# Redesigning a minibinder against triosephosphate isomerase, side chain by side chain

The starting design was a 63-residue minibinder that gripped its target, a triosephosphate isomerase from the Bacteroidota/Chlorobiota group, mainly with its first and third helices. All structures and binding outcomes here were computed, not measured.

Target: MASRTPLLAGNWKMNQDQQATMDFMYALSAWLQEHDASSLDIALFPSYLSIPAAIATADDAVIVGAQTVASYDEGAYTGEVSAGMIADAGCGAVLVGHSERREYFGESEKDFVVKVEKALAAGLQVVYCVGETLDHRKAESQEDVVRKQLDPVLRGLDEAHWASMSIAYEPVWAIGTGETASPEQAQEMHAFIRGWLTNAVGASVADNTRILYGGSMKPGNAKELLSQPDVDGGLIGGASLQVESFTEILSHALS

Starting binder: MFSDDEKRRLLPVAEENERRNRGRRERDPSVDGAGSGGFNPLRRAQRPVRQAMLRELQAWARS

Backbone model:
């Protein structure tokens, strides 16, 4: 059961300027000199304007990624950034379907099908985000909601591309609130998602695909969350903004 | 894309982190690994971009 390399990913959202980025990367690199983290995959997702500074200062162990991607390769799409531009900047990964994109910017599964396709064609790893609202959970419809977020985007994905996919489960009611799913709630939904992978794509893909917890992972709950059989890491928000809390979470993943 | 002030701040950080990276690679060659699993291909792709940026900063500092 420990065959999947844990992925610890920091989503900075709309935080950190260039100086904060440089300071974070310097401190993280110093920590990595003192701690053998070769058993982990580590990613950071700065805002677009901080990506060049992040790339210039990233430790070899740290992959830099973008928080979103355009559905188009180029053209009259003012304000958008293509997968090719992201890859050209040196990024290795991108987030697709983050709950804040769904909620604040109206993105839907139709958008995500194309965004995943464009990112994969550019050689990027994709972290595809799914998750239910509190109302869905109160209605006990969380599994149906998550299935409807998975099916249209991922069911038709070419099997060869699954090595480049991770899924983040974001119980939306737990994002940014200080609330978090219990380890049992997280495991229940992570196991449901792995069951979906098994049935839709196959056991080999299901066994090798990492499913990250994207609620409020913090130093205080990370060890118990990461101990769950189907929790393969975290997509970490607020706790990823301070190197001390982020590295404390990494330490729990190492232990 | 960086201003001169930004380059002045970036250069020492990028140089020190590359020294750290090189030391790790010399102690553990698997960070240059040939395998296709996990993030290894991404690390192999990202490093040349980072190193090219460092070379540009160093050339700027000499000019």
């Amino acid at each position: 059961m420990a065959s999947r390399t844990p992925l610890l990913a920091g989503n900075w959202k709309m935080n950190q300027d260039q100086q904060a980025t440089m300071d974070f990367m310097y401190a993280l690199s110093a920590w990595l000199q003192e701690h053998d983290a070769s058993s982990l995959d580590i990613a950071l997702f700065p805002s677009y304007l901080s990506i060049p500074a992040a790339i210039a200062t990233a430790d070899d162990a740290v992959i830099v990624g973008a928080q979103t991607v355009a559905s188009y390769d180029e053209g009259a799409y003012t304000g958008e950034v293509s997968a090719g531009m992201i890859a050209d900047a040196g990024c290795g990964a991108v987030l697709v379907g983050h709950s804040e994109r769904r909620e604040y910017f109206g993105e839907s599964e139709k958008d995500f099908v194309v965004k995943v396709e464009k990112a994969l064609a550019a050689g990027l790893q994709v972290v595809y985000c799914v998750g239910e609202t509190l109302d869905h959970r109160k209605a006990e419809s969380q599994e149906d909601v998550v299935r409807k977020q998975l099916d249209p985007v991922l069911r038709g994905l070419d099997e060869a591309h699954w090595a480049s996919m991770s899924i983040a489960y974001e119980p939306v009611w737990a994002i940014g609130t200080g609330e978090t799913a219990s380890p049992e709630q997280a495991q229940e939904m992570h196991a449901f998602i792995r069951g979906w992978l098994t049935n839709a794509v196959g056991a080999s893909v299901a066994d090798n695909t990492r499913i990250l917890y994207g609620g409020s992972m913090k130093p205080g709950n990370a060890k118990e969350l990461l101990s769950q059989p189907d929790v393969d890491g975290g997509l970490i928000g607020g706790a990823s903004l301070q190197v001390e809390s982020f590295t404390e979470i990494l330490s729990h993943a190492l232990s | 894309m960086f201003s001169d002030d930004e380059k002045r701040r970036l250069l020492p950080v990028a140089e020190e982190n590359e020294r750290r990276n090189r030391g790790r690679r010399e102690r553990d060659p698997s960070v240059d690994g040939a395998g296709s699993g996990g993030f290894n291909p991404l690390r192999r792709a990202q490093r040349p971009v980072r190193q090219a940026m460092l070379r540009e900063l160093q050339a700027w500092a000499r000019s």

The binder's first helix lay along the target's helical surface from Q18 to Q33 and reached a loop carrying the acidic D59 and D60. Its third helix ran from the target's strand residues D41, I63 and Q125 toward P52, I55 and A56. Changes were made to the binder, and each variant was compared with the reference, the best design up to that point.

## 1. R9V and R24H

The R9V/R24H variant lost a great deal of predicted affinity and could not be placed reliably on the target. Binder R9 had hydrogen-bonded to target Q19 and rested on M22, while binder R24 formed a salt bridge with target D59. Valine cannot make that hydrogen bond and histidine is mostly uncharged, so either change could have been responsible.

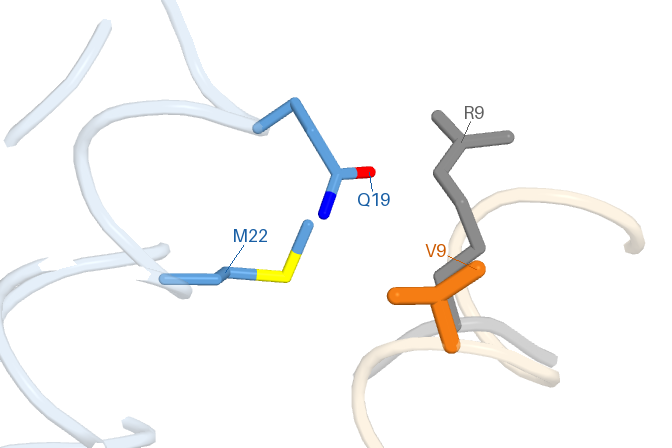
R9V beside target Q19 and M22, with the old side chain gray, the new one orange and target residues blue. In every panel, a dashed line is a polar contact in that particular model; the discussion ignores those that don't recur across predictions.

## 2. N17L

According to the prediction, N17L bound better than the reference. In the first helix, asparagine had hydrogen-bonded to the backbone of target T57. Leucine instead packed against target Y26, S29, T57 and D59, and nearby binder R20 and N21 gained hydrogen bonds. Filling this space with a nonpolar side chain was apparently worth more than the old polar contact. This variant became the reference.

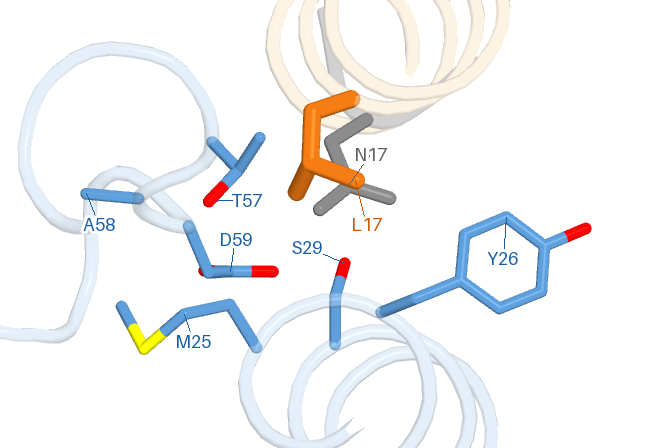
N17L among target Y26, S29, T57 and D59.

## 3. F2R

Introducing F2R gave much looser predicted binding. From the binder's opening loop, phenylalanine had covered target Q18, P52 and A53, whereas arginine found no lasting contact. A flexible, charged side chain was probably a poor cover for this largely nonpolar patch. Farther away, binder R43 lost its salt bridge to target D41.

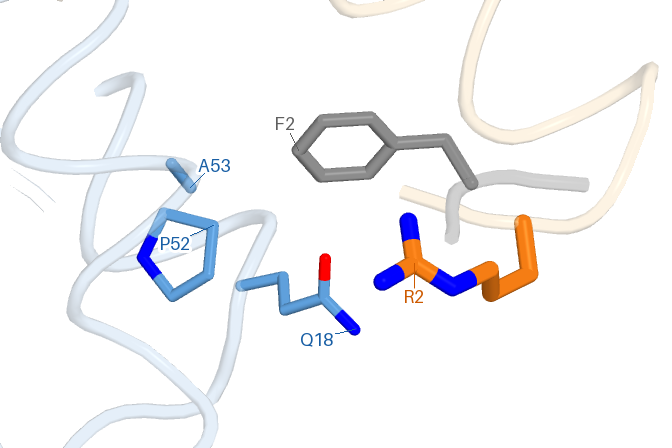
F2R beside target Q18, P52 and A53.

## 4. R9I and L42F

Following R9I and L42F, the binder was expected to bind more weakly. Binder I9 leaned on target M22 but gave up the hydrogen bond to Q19. In the third helix, F42 kept leucine's contacts with target G92 and Q125 but traded I63 for G123 and L124. This variant alone could not separate the two effects.

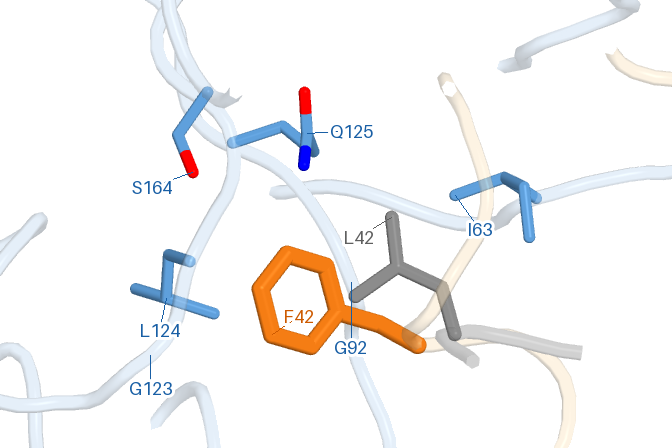
L42F near target I63, G92, G123, L124 and Q125.

## 5. R20S

The R20S variant engaged the target far less strongly in the model, with no dependable binding position. Binder R20 had stretched across target Y26, S29, A30 and Q33, hydrogen-bonding to Y26 and S29. Serine is probably too short to supply either that packing or those bonds.

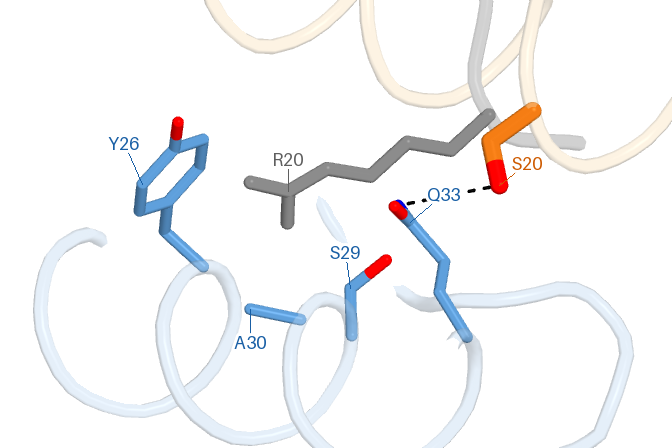
R20S beside target Y26, S29, A30 and Q33.

## 6. M1F and R20E

The model suggested that M1F with R20E left affinity far lower, and the binder's placement was uncertain. Binder M1 had made no consistent contact, making position 20 the likelier cause. Glutamate cannot donate arginine's hydrogen bonds to target Y26 and S29, and it adds negative charge to a helix facing an acidic loop.

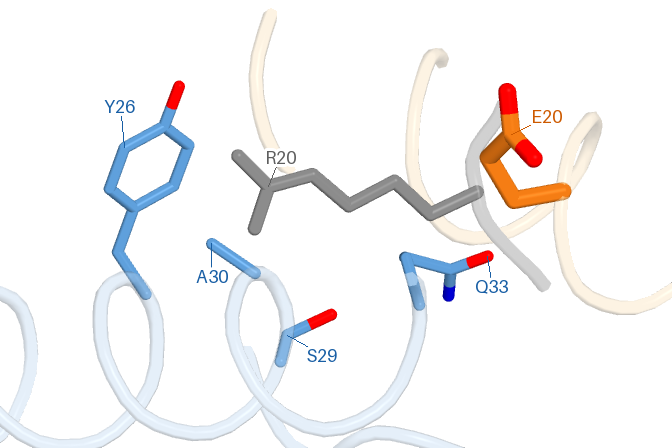
R20E beside target Y26, S29, A30 and Q33.

## 7. E6D and R24W

The E6D/R24W variant lost much of its predicted affinity, and no reliable complex emerged. Aspartate shortened the binder side chain that had touched and hydrogen-bonded to target Q18. Tryptophan put a bulky, neutral ring in place of the charge paired with target D59. Either could have unsettled the first helix.

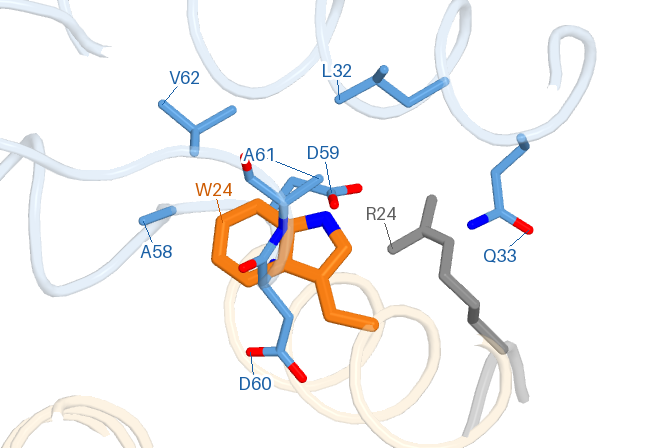
R24W near target Q33, D59 and D60, with the variant laid onto the reference's pose.

## 8. N21S and R27K

According to the prediction, N21S with R27K bound far worse, without a trustworthy position on the target. Binder N21 had hydrogen-bonded to the backbone of target A58 and D60 and to the D60 side chain, while binder R27 only grazed target Q33. Serine's shorter reach seemed the likelier problem, though it was not tested alone.

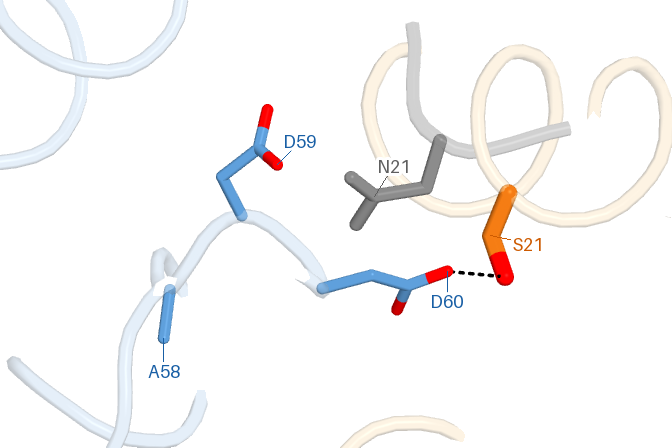
N21S beside target A58, D59 and D60.

## 9. F2N and E6Q

Introducing F2N and E6Q loosened predicted binding sharply and left the binder's position unresolved. Glutamine could in principle still hydrogen-bond to target Q18, but asparagine offers little to replace the ring over target P52 and A53. That pointed tentatively to binder position 2, consistent with F2R.

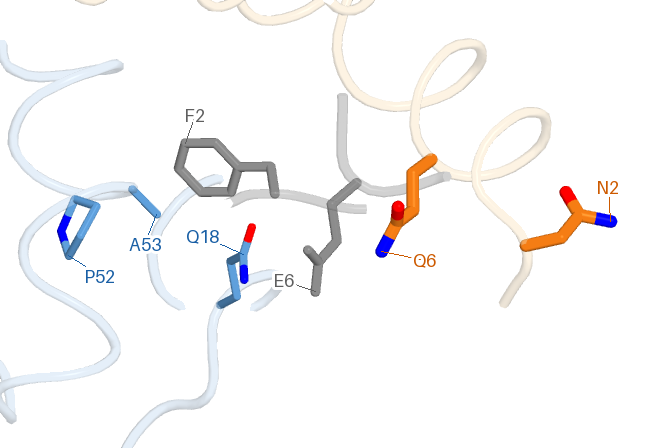
F2N and E6Q near target Q18, P52 and A53, with the variant laid onto the reference's pose.

## 10. R9I

Following R9I alone, the binder was predicted to bind more weakly. Isoleucine again exchanged the hydrogen bond to target Q19 for packing on M22, suggesting that this site suited a long, flexible, charged side chain better. R9I could therefore account for variant 4's decline without any harm from L42F.

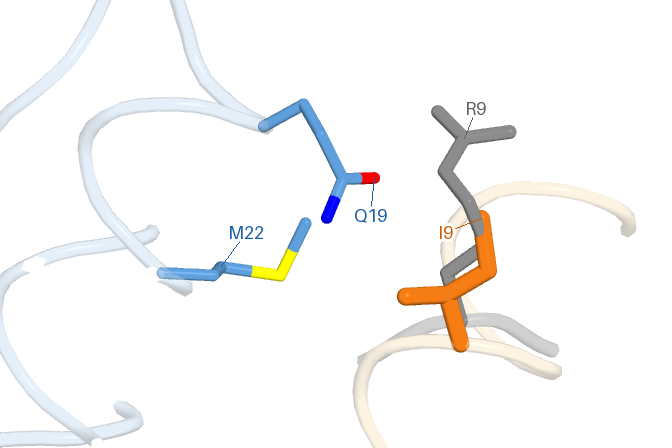
R9I beside target Q19 and M22.

## 11. F2Y and A14Q

The F2Y/A14Q variant engaged the target far less strongly in the model, which found no convincing arrangement. Tyrosine added a hydroxyl to the binder ring over target P52 and A53. Glutamine enlarged a first-helix residue that had just brushed target A56 and T57. Crowding at either site was plausible.

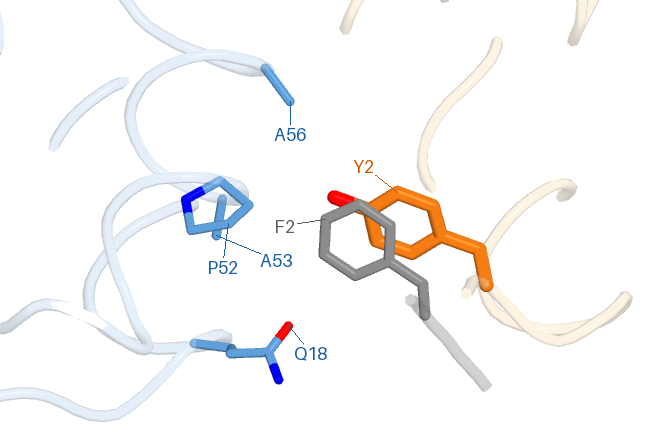
F2Y near target Q18, P52, A53 and A56.

## 12. R9Y

The model suggested that R9Y left affinity far lower. Yet tyrosine kept a hydrogen bond to target Q19, added one to D23 and packed on Q19 and M22. Binder R20 lost a hydrogen bond to target Y26, but the contacts did not explain so large a drop. Reaching Q19 was evidently not enough to replace arginine.

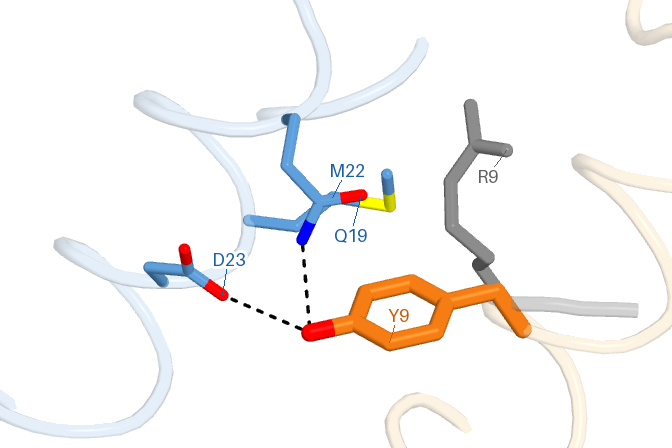
R9Y beside target Q19, M22 and D23.

## 13. R43N and V49R

The R43N/V49R variant kept about the same predicted affinity. In the binder's third helix, N43 lost arginine's salt bridge to target D41 and its contact with D60, but still touched I63. Binder R49 retained valine's contact with target G90 and added I55. The changes may have offset each other, or both mattered little. Neither was kept.

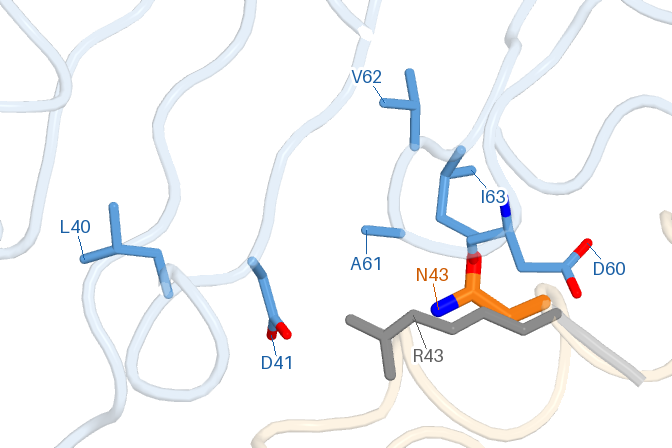
R43N near target D41, D60 and I63.

## 14. G38Y and L42I

According to the prediction, G38Y with L42I bound about as well as the reference. Binder G38 had scarcely met target Q125, whereas tyrosine packed on target T5, N208 and R210 and made hydrogen bonds involving Q125 and N208. Binder I42 preserved leucine's contacts with target I63, G92 and Q125. The wider footprint brought no clear benefit, and the reference stayed.

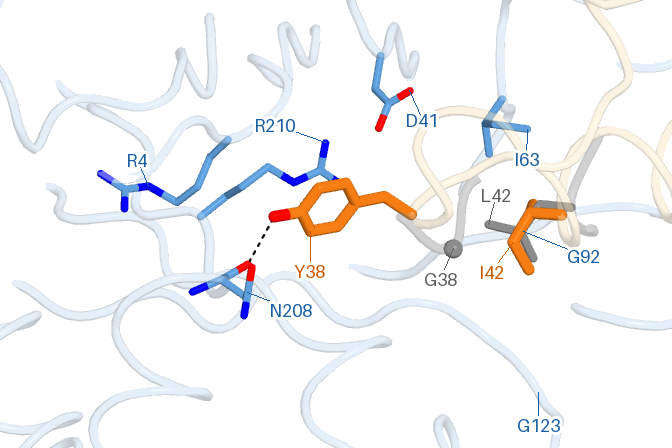
L42I and G38Y near target I63, G92, N208 and R210.

## 15. R24E and L42N

Introducing R24E and L42N gave far looser predicted binding and no credible placement. Binder E24 would face target D59 with a like charge, turning attraction into repulsion. Binder N42 would put a polar amide against target I63. Both were plausible penalties.

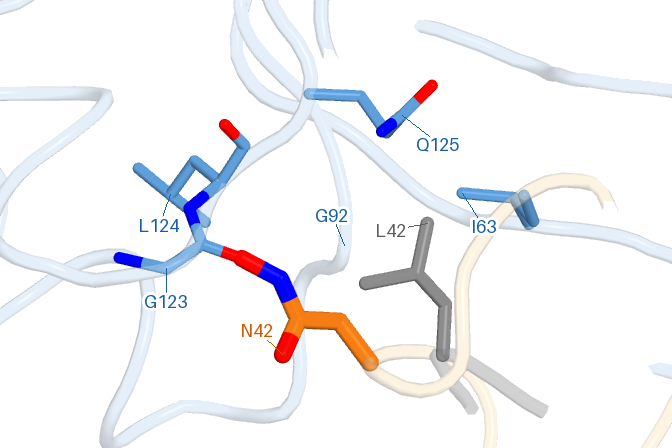
L42N near target I63, G92 and Q125.

## 16. E6F and L42A

Following E6F and L42A, the binder was predicted to bind more strongly. Binder F6 gave up glutamate's hydrogen bond to target Q18 but packed on Q18, M22 and A53, plausibly extending the nonpolar cover beside binder F2. The smaller A42 still touched target I63 and G92 while losing Q125. Neither change was tested alone, so the credit could not be divided. Both went into the new reference.

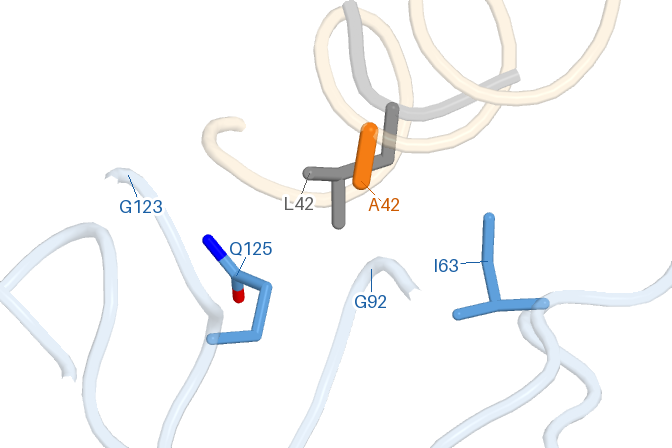
L42A near target I63, G92 and Q125.

## 17. R9Q and M53Q

The R9Q/M53Q variant engaged the target far less strongly in the model. Binder Q9 lost the hydrogen bond to target Q19 and made no stable contact. In the third helix, methionine had packed on target P52, I55 and A56, but the more polar Q53 only skimmed I55, D88 and A89. Either loss could have contributed.

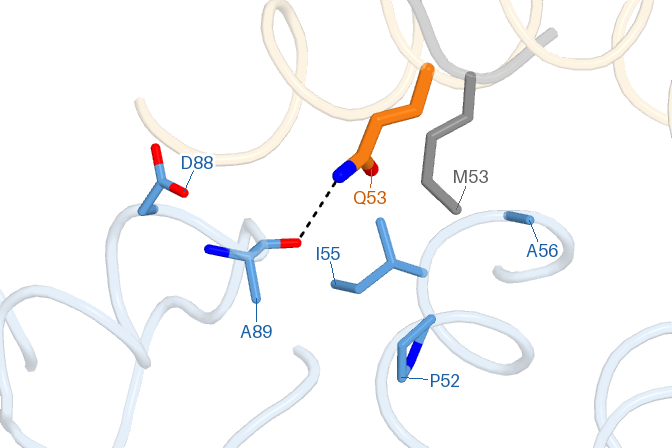
M53Q near target P52, I55, A56, D88 and A89.

## What this target wants from a binder

The best design was variant 16, carrying N17L, E6F and L42A. It was predicted to bind far better than the start, with a confidently modelled interface.

Final binder: MFSDDFKRRLLPVAEELERRNRGRRERDPSVDGAGSGGFNPARRAQRPVRQAMLRELQAWARS

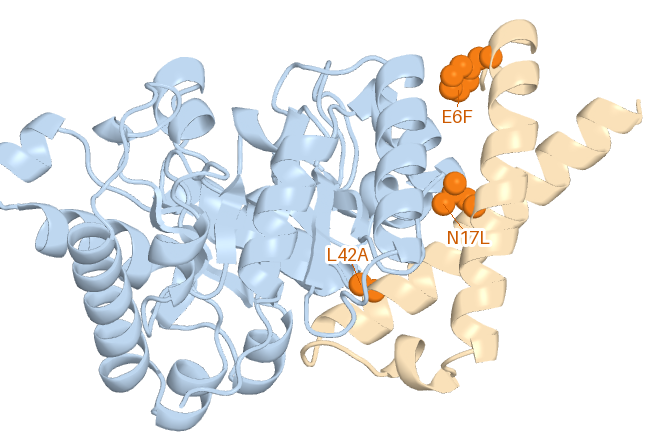
The final complex, with the target pale blue, the binder pale orange and side chains that differ from the start as orange spheres.

The predictions favored nonpolar cover for the target's helical surface. Binder L17, against target Y26 and T57, gave the clearest evidence. Binder F2, F6 and M53 covered the area around target M22, P52, A53 and I55, although the support for F6 and M53 came from paired changes.

They also favored arginine at binder position 20, across target Y26 and S29, and at position 9, beside target Q19. At the acidic D59 and D60 loop, the best design kept binder N21 for hydrogen bonding and R24, R25, R47 and R50 for salt bridges. Of these, only N21 and R24 were probed, always alongside another change.

The third helix looked more forgiving at positions 38, 43 and 49, and position 42 accommodated nonpolar side chains as small as alanine. The predictions argued against replacing F2, R9 or R20 and, less directly, against removing positive charge opposite target D59. Extra contacts alone were no guarantee of better predicted binding.